The target is Primosomal replication protein N, from Betaproteobacteria.

Target sequence: MNELVLTGKVLGLDDIRYSPANVPIRNLIIHFEDSSKKNFFKFVEFEINAVMIGDLVKEDLTINETYQFKGFLDRKSKKSNHLIFHIQEYKLRSK

Starting binder sequence: SYEKQAEKQVEKIAKLAPKKAKELKKLFKKFMKVVKSGKLDEKAMKDLKKFLDFLVKELKSSKNADLQIAAALAIQASLELIDKIMQ

The predicted pose of the binder on its target:
């Protein structure tokens, strides 16, 4: 299982859309940056495409807010070489 | 353990990108030497960054999703190891 815990800022947030089976789907872009207080030199910065599907999908996400996301990494489809992070949980990280 | 996870993912990347395997394993060896010593002088910080830069480049630019996944998991494990020595 390609499980990942990622703390990051929401850079992009799509409108909620629905599958033909009426399952809610929301795509977003997450910016990860290691900003530990003890680290005067940034080691890692990247952006990742992510998706939430089903009952997790709510209107309570905010662009530029930081969350801890839990989920797993996979390819977008069987034929795709593009990565997507499937979010299973999230929690607001206030400063 | 995060050491075992980092080793596992580095091995996956090496198998998926054999042309880069020698450089990757060299960078990982230096990274782990820093982790095991726990000493964070200027050279150690440079060695940590070089390994992470390699992984981030693979995550951002690889056309192989399996390699990108391995890089992301290696980054997470590696950052956890660095956090332990920076406590």
């Amino acid at each position: 299982m390609n499980e990942l815990v990622l703390t990051g800022k929401v850079l992009g947030l799509d409108d909620i859309r629905y599958s033909p089976a009426n399952v809610p789907i929301r795509n977003l872009i997450i910016h990860f940056e290691d900003s530990s207080k003890k680290n005067f030199f940034k080691f890692v910065e990247f952006e990742i495409n992510a998706v939430m599907i089903g009952d997790l999908v709510k209107e309570d996400l905010t662009i530029n807010e930081t969350y801890q996301f839990k989920g797993f990494l996979d390819r977008k489809s069987k034929k795709s070489n593009h990565l997507i992070f499937h979010i299973q949980e999230y929690k607001l990280r206030s400063k | 353990s995060y050491e075992k996870q980092a080793e596992k993912q580095v091995e996956k990347i090496a198998k998926l990108a054999p042309k880069k395997a020698k450089e990757l394993k060299k960078l990982f060896k230096k990274f782990m030497k820093v982790v095991k010593s726990g000493k964070l002088d200027e050279k150690a910080m440079k060695d940590l960054k070089k390994f992470l830069d390699f992984l981030v480049k693979e995550l951002k630019s690889s056309k192989n999703a399996d390699l990108q996944i391995a890089a992301a998991l290696a980054i997470q494990a590696s950052l956890e190891l660095i956090d332990k020595i920076m406590q």

All structures and binding outcomes here are computational predictions, and none has been measured.

Round 1 makes the swaps K49R/Q68T. Binder K49, on helix 3, lies against target F43, and binder Q68, on helix 4, against target L83. As far as binding the target goes, the pair is predicted to be detrimental. The variant has no reliable modelled placement, so contacts cannot explain the loss, and the starting design remains the parent sequence.

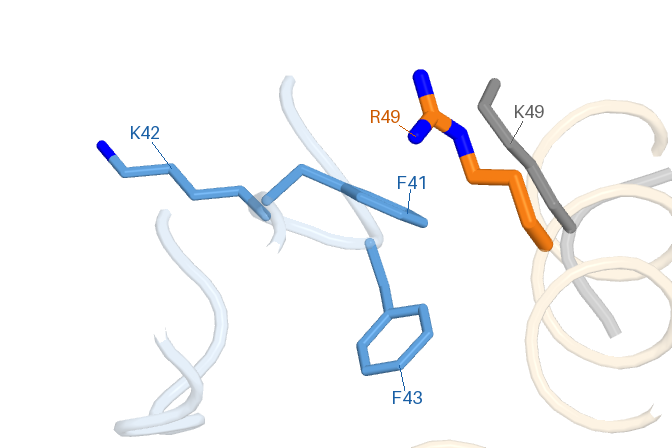
K49R beside target F41, K42 and F43, with the old side chain gray, the new one orange and target residues blue. These views use one predicted model apiece and draw its polar contacts as dashes; the text counts only contacts that most of the models share.

Round 2 tries I69V/I75L on helix 4. I69 nestles among target N2, L73, D74 and L83, while I75 meets target V44. With these swaps, the binder is expected to hold the target less firmly. Again its placement is too uncertain to read. Even conservative changes in hydrophobic shape may matter here, and both are dropped.

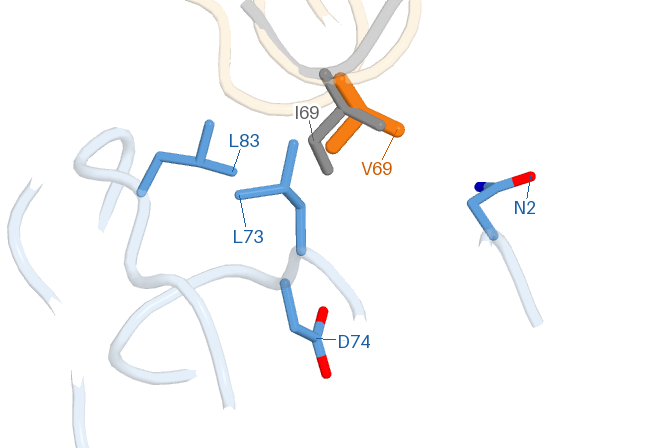
I69V with target N2, L73, D74 and L83.

Round 3 is Q9R/Q76V. Q9, on helix 1, has no lasting contact, while Q76, on helix 4, touches target L4 and hydrogen-bonds to the backbone of target V5. The prediction flags an affinity gain. R9 reaches the backbone of target M1, V76 keeps only the L4 contact, and binder L73 now meets target L4 and L73. Better hydrophobic packing may outweigh the lost hydrogen bond, though the arginine could also be responsible. Both swaps enter the parent sequence.

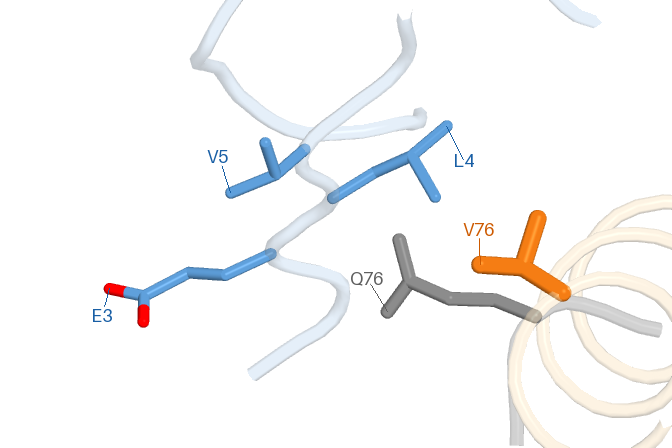
Q76V with target E3, L4 and V5.

Round 4 tests M45L/L52Q on helix 3. In the parent sequence, M45 rests on target F41 and F43, and L52 on target F43 and V44. This variant gives a predicted loss of affinity. L45 retains only F41 and Q52 only V44. Both have let go of F43, which suggests that its aromatic ring needs nonpolar cover, and neither swap is kept.

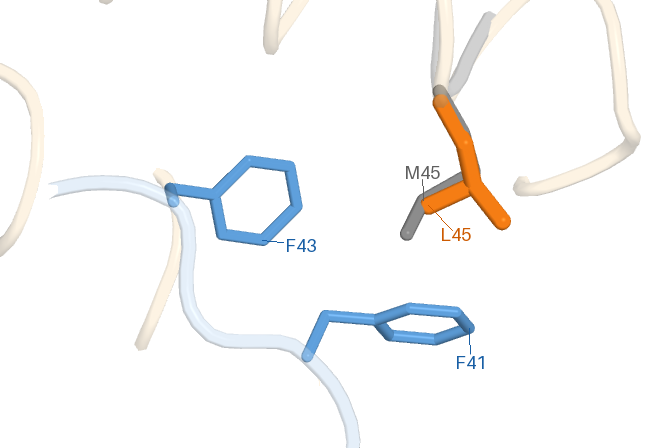
M45L with target F41 and F43.

Round 5 combines K49R/L67E. K49 lies along target F41 and F43, and L67, on helix 4, has no regular partner. Following these swaps, the binder should bind about as tightly as the parent sequence, which is retained. R49 stays on F43 and hydrogen-bonds to the backbone of target K42, while E67 remains out of contact. Arginine seems tolerable at 49, which casts suspicion on Q68T in round 1, although the background differs.

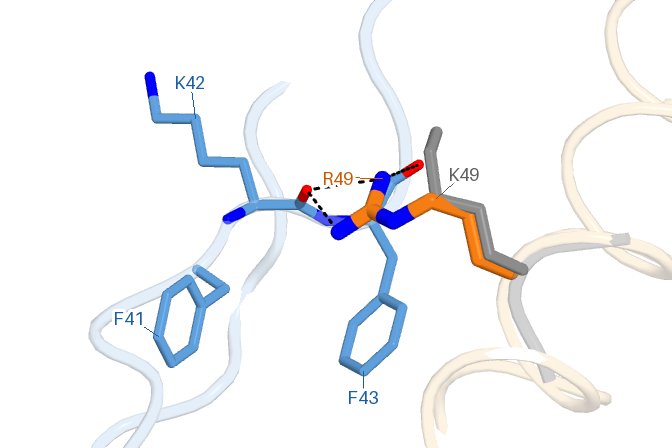
K49R with target F41, K42 and F43.

Round 6 introduces R9W/L59W. R9 hydrogen-bonds to the backbone of target M1, and L59, on helix 3, leans on target F46. The computed effect on affinity is detrimental. W9 settles against target N2, and W59 reaches target I48 as well as F46. The wider contact may not repay the lost hydrogen bond or the difficulty of fitting bulky rings, and the pair is discarded.

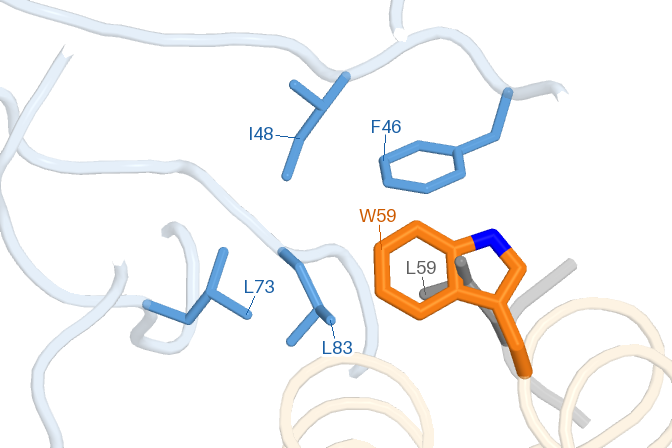
L59W with target F46, I48, L73 and L83.

Round 7 brings K39E/K63N/A72V. Of the loop residues, K39 has no consistent contact and K63 grazes target N81, while A72, on helix 4, only brushes target L73. For binding the target, the combination is predicted to be strongly beneficial. V72 now fits against target L4 and L73, while E39 and N63 add no direct contact. Binder A65 and Q68 gain hydrogen bonds to the backbone of target N81, though R9 loses its bond to M1. Valine plausibly fills a hydrophobic gap, but removing two lysines may also help against this lysine-rich target. All three swaps are carried forward.

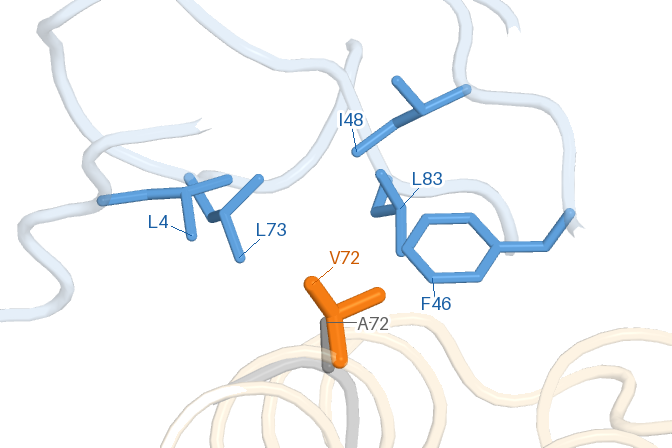
A72V with target L4, F46, I48, L73 and L83.

Round 8 applies M45K/V72A. M45 covers target F41 and F43, and V72 sits against target L4 and L73. With this pair, the modelled binder holds the target far less firmly. K45 shifts to target F40, A72 hardly reaches target L73, and binder Q68 loses its bond to target N81. This fits a need for valine's bulk at 72, but placing a charge beside aromatic rings could also be costly. The parent sequence stands.

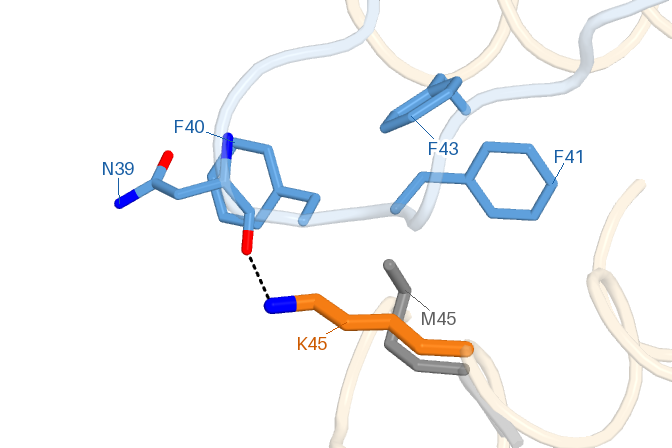
M45K with target N39, F40, F41 and F43.

Round 9 is L52M/I82V. L52 contacts target F43 and V44, whereas I82, on helix 4, only skims F43. The computed flag here is an affinity gain. M52 keeps both partners, and the smaller V82 settles against target K37 and F43. Binder M45 moves from target F41 and F43 to F40, while binder K49 gains F40 and a hydrogen bond to the F43 backbone. A flexible methionine and a trimmed branch may together seat this aromatic stretch better. Both join the parent sequence.

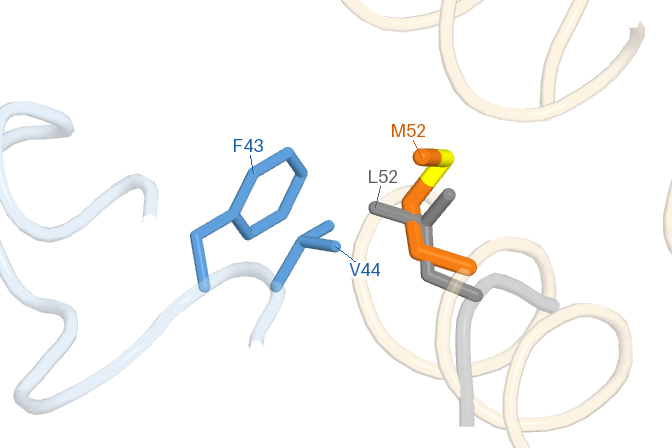
L52M with target F43 and V44.

Round 10 tries D66L/V72I on helix 4. D66 forms a salt bridge with target R75, and V72 touches target L4, I48 and L73. For this variant, the prediction is an affinity loss. L66 still lies against R75 but cannot pair with its charge. I72 trades I48 for target F46 and L83, and the hydrogen bonds from binder K49 to target F43 and binder Q68 to target N81 disappear. Either the missing charge or the added bulk could be responsible, and neither swap stays.

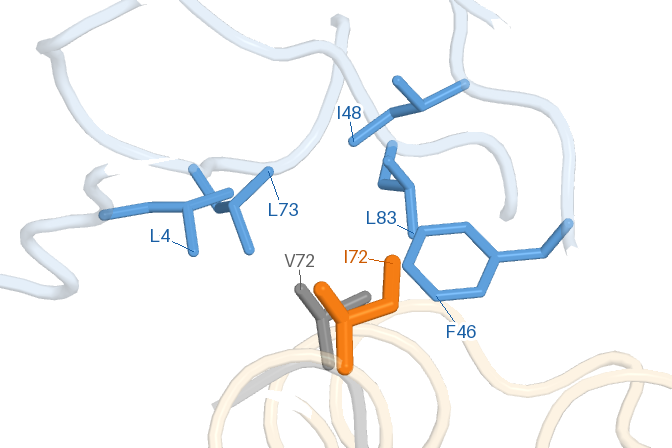
V72I with target L4, F46, I48, L73 and L83.

Round 11 tests L48I/I69F. L48, on helix 3, rests on target F43, and I69 sits among target N2, L73, D74 and L83. Following this change, the binder is expected to bind much less tightly. I48 leaves F43 and only grazes target F41, while F69 adds target R75. Binder R9 loses a hydrogen bond to target N2, and binder K49 its bond to F43. The new shapes may displace the helices, and both are set aside.

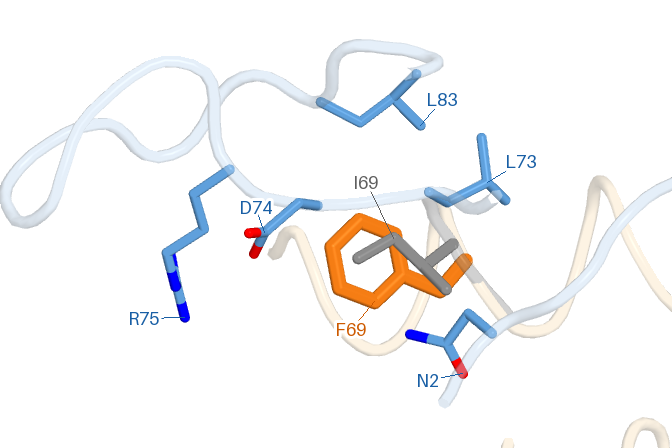
I69F with target N2, L73, D74, R75 and L83.

Round 12 pairs I69F/M86K. I69 has the same partners as before, and M86, at the end of helix 4, lies along target K37. The predicted effect on affinity is severely detrimental. F69 gains target R75 but loses N2, and K86 makes no lasting contact, perhaps repelled by K37. Two large losses sharing I69F suggest that the ring is too big, although neither isolates it. The parent sequence is unchanged.

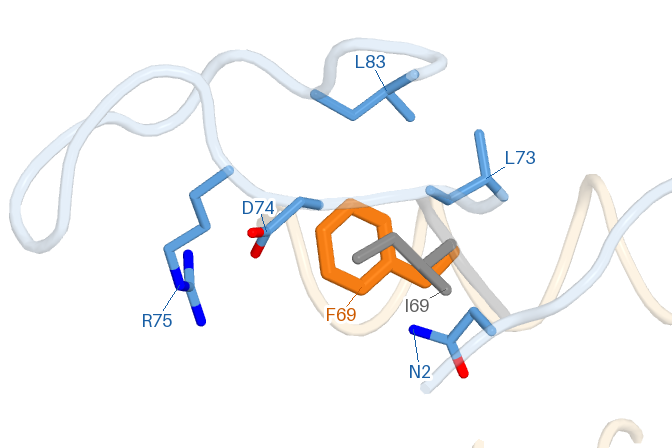
I69F with target N2, L73, D74, R75 and L83.

Round 13 makes V56I/V72I. V56, on helix 3, lightly touches target V44 and E45, and V72 meets target L4, I48 and L73. As far as modelled binding goes, the pair is detrimental. I56 presses on V44 and I72 again reaches target F46 and L83, but binder L48 and M52 come off target F43. Extra bulk in one place seems to loosen the fit in another, so the valines stay.

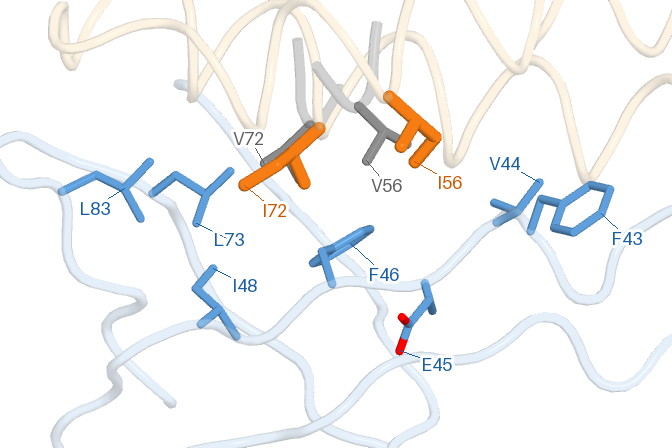
V72I and V56I with target F43, V44, E45, F46, I48, L73 and L83.

Round 14 combines K49Y/N63H/D83L. K49 contacts target F40 and F43 and bonds to the F43 backbone, while N63 brushes target N81. Binder D83, on helix 4, forms a salt bridge with target K37 but sits near the like charge of target D34. With these swaps, the binder is predicted to hold the target less firmly. Y49 keeps only side-chain packing with F43, H63 still brushes N81, and the new leucine just grazes target S36. Relieving the repulsion apparently does not repay the lost polar contacts, and all three are dropped.

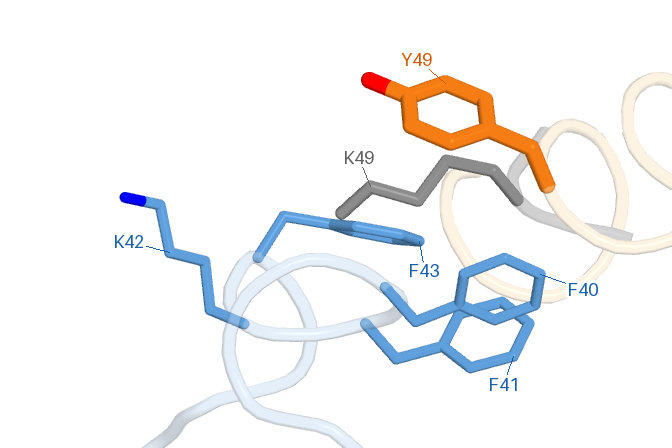
K49Y with target F40, F41, K42 and F43.

Round 15 introduces A65S/Q68N on helix 4. A65 tucks against target R75, N81 and H82, with a backbone-to-backbone hydrogen bond to N81. Q68 lies on target L83 and bonds to the backbones of N81 and L83. The prediction flags a large affinity loss. S65 loses H82 and the backbone bond, while N68 loses its hydrogen bonds and scarcely meets L83. Asparagine has glutamine's amide but is one carbon shorter, so reach is a likely problem. Neither swap is retained.

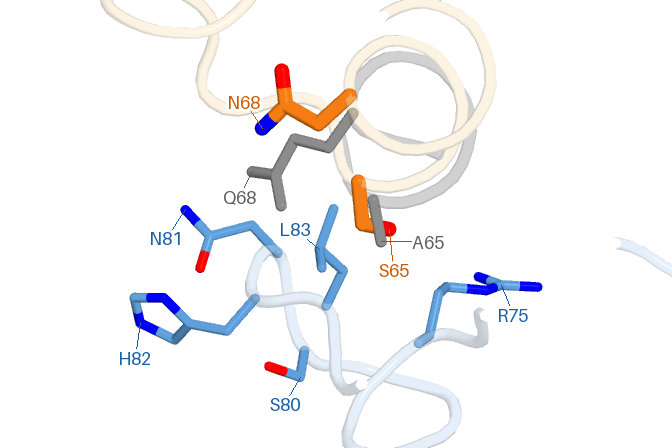
A65S and Q68N with target R75, S80, N81, H82 and L83.

Round 16 is M52F/Q68N. M52 covers target F43 and V44, and Q68 bonds to the backbones of target N81 and L83. This variant gives a steep computed drop in affinity. F52 exchanges F43 for target F41, and N68 touches L83 but again makes no hydrogen bond. The rigid ring may disturb the seating of F43, compounding the short amide. The parent sequence stays.

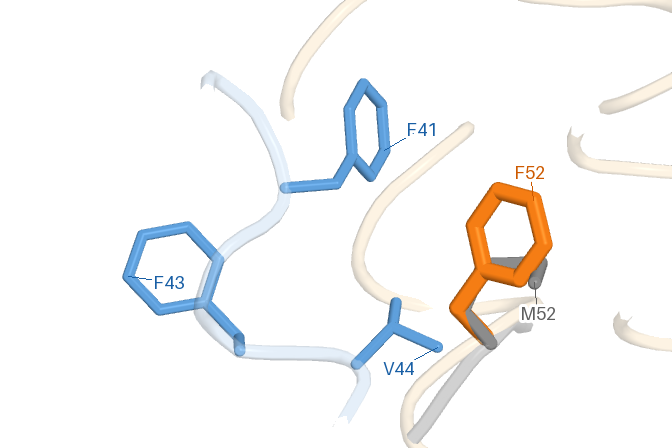
M52F with target F41, F43 and V44.

Round 17 tries L59V/Q68V. L59 leans on target F46, and Q68 ties helix 4 to target N81 and L83. Following these swaps, the binder is predicted to bind less tightly. V59 keeps F46 and V68 keeps L83, but valine's side chain cannot hydrogen-bond, and binder V72 slips off target L4. Packing alone seems insufficient at 68, and the pair is not carried forward.

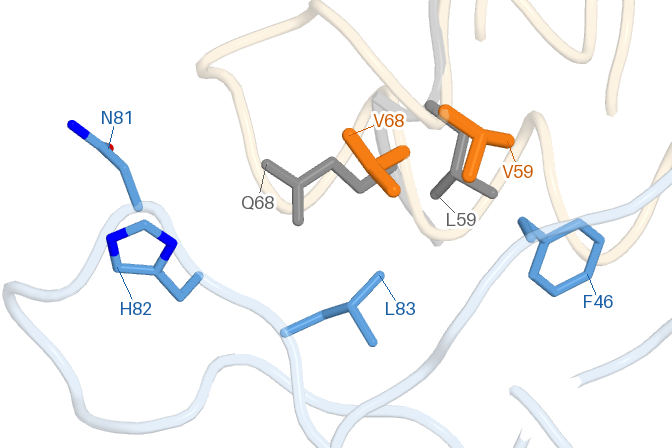
Q68V and L59V with target F46, N81, H82 and L83.

Round 18 applies V56S/I75V. V56 skims target V44 and E45, and I75 now rests on target F46. The expected effect on affinity is strongly detrimental. S56 remains marginal, V75 shifts to V44, and binder K60 also leaves F46. Smaller side chains probably leave this hydrophobic strand poorly covered, and both swaps are discarded.

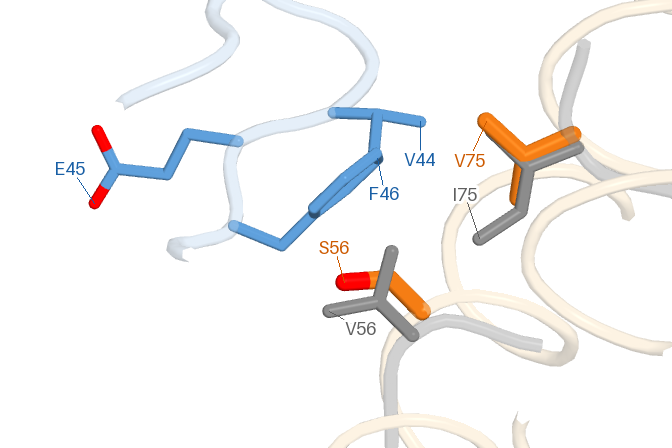
I75V and V56S with target V44, E45 and F46.

The best design overall comes from round 9 and carries Q9R/K39E/L52M/K63N/A72V/Q76V/I82V. It has a confidently modelled interface and is predicted to bind far better than the start.

Final binder sequence: SYEKQAEKRVEKIAKLAPKKAKELKKLFKKFMKVVKSGELDEKAMKDLKKFMDFLVKELKSSNNADLQIAAVLAIVASLELVDKIMQ

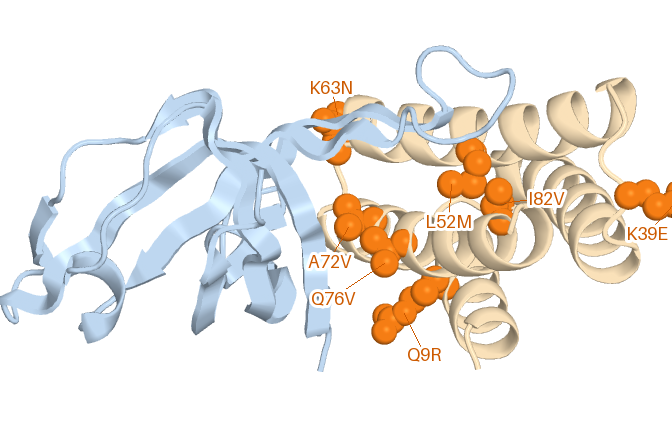
The whole final complex, with the target pale blue, the binder pale orange and side chains that differ from the start shown as orange spheres.

The predictions favor closely fitted aliphatic side chains on helices 3 and 4, although grouped swaps leave each preference an inference. Binder I69, V72, L73 and V76 cover the patch around target L4 and L73, with valine apparently the best size tried at 72. Binder L48, M52, L79 and V82 gather around target F43, with M45 on target F40, while binder L59 and I75 cover target F46.

Around this core, the predictions favor polar groups with enough reach: binder Q68 for the backbones of target N81 and L83, K49 for the F43 backbone, and R9 for target N2. A small alanine at 65 sits close to target N81, and aspartates at 66 and 83 pair with target R75 and K37.

They disfavor aromatic rings at binder positions 49, 52, 59 and 69, shorter side chains at 68, polar replacements at 45, 52, 56 and 86, and loss of the salt bridges. Against this target, added contact appears to help only when the existing packing on F43 and the backbone hydrogen bonds largely survive.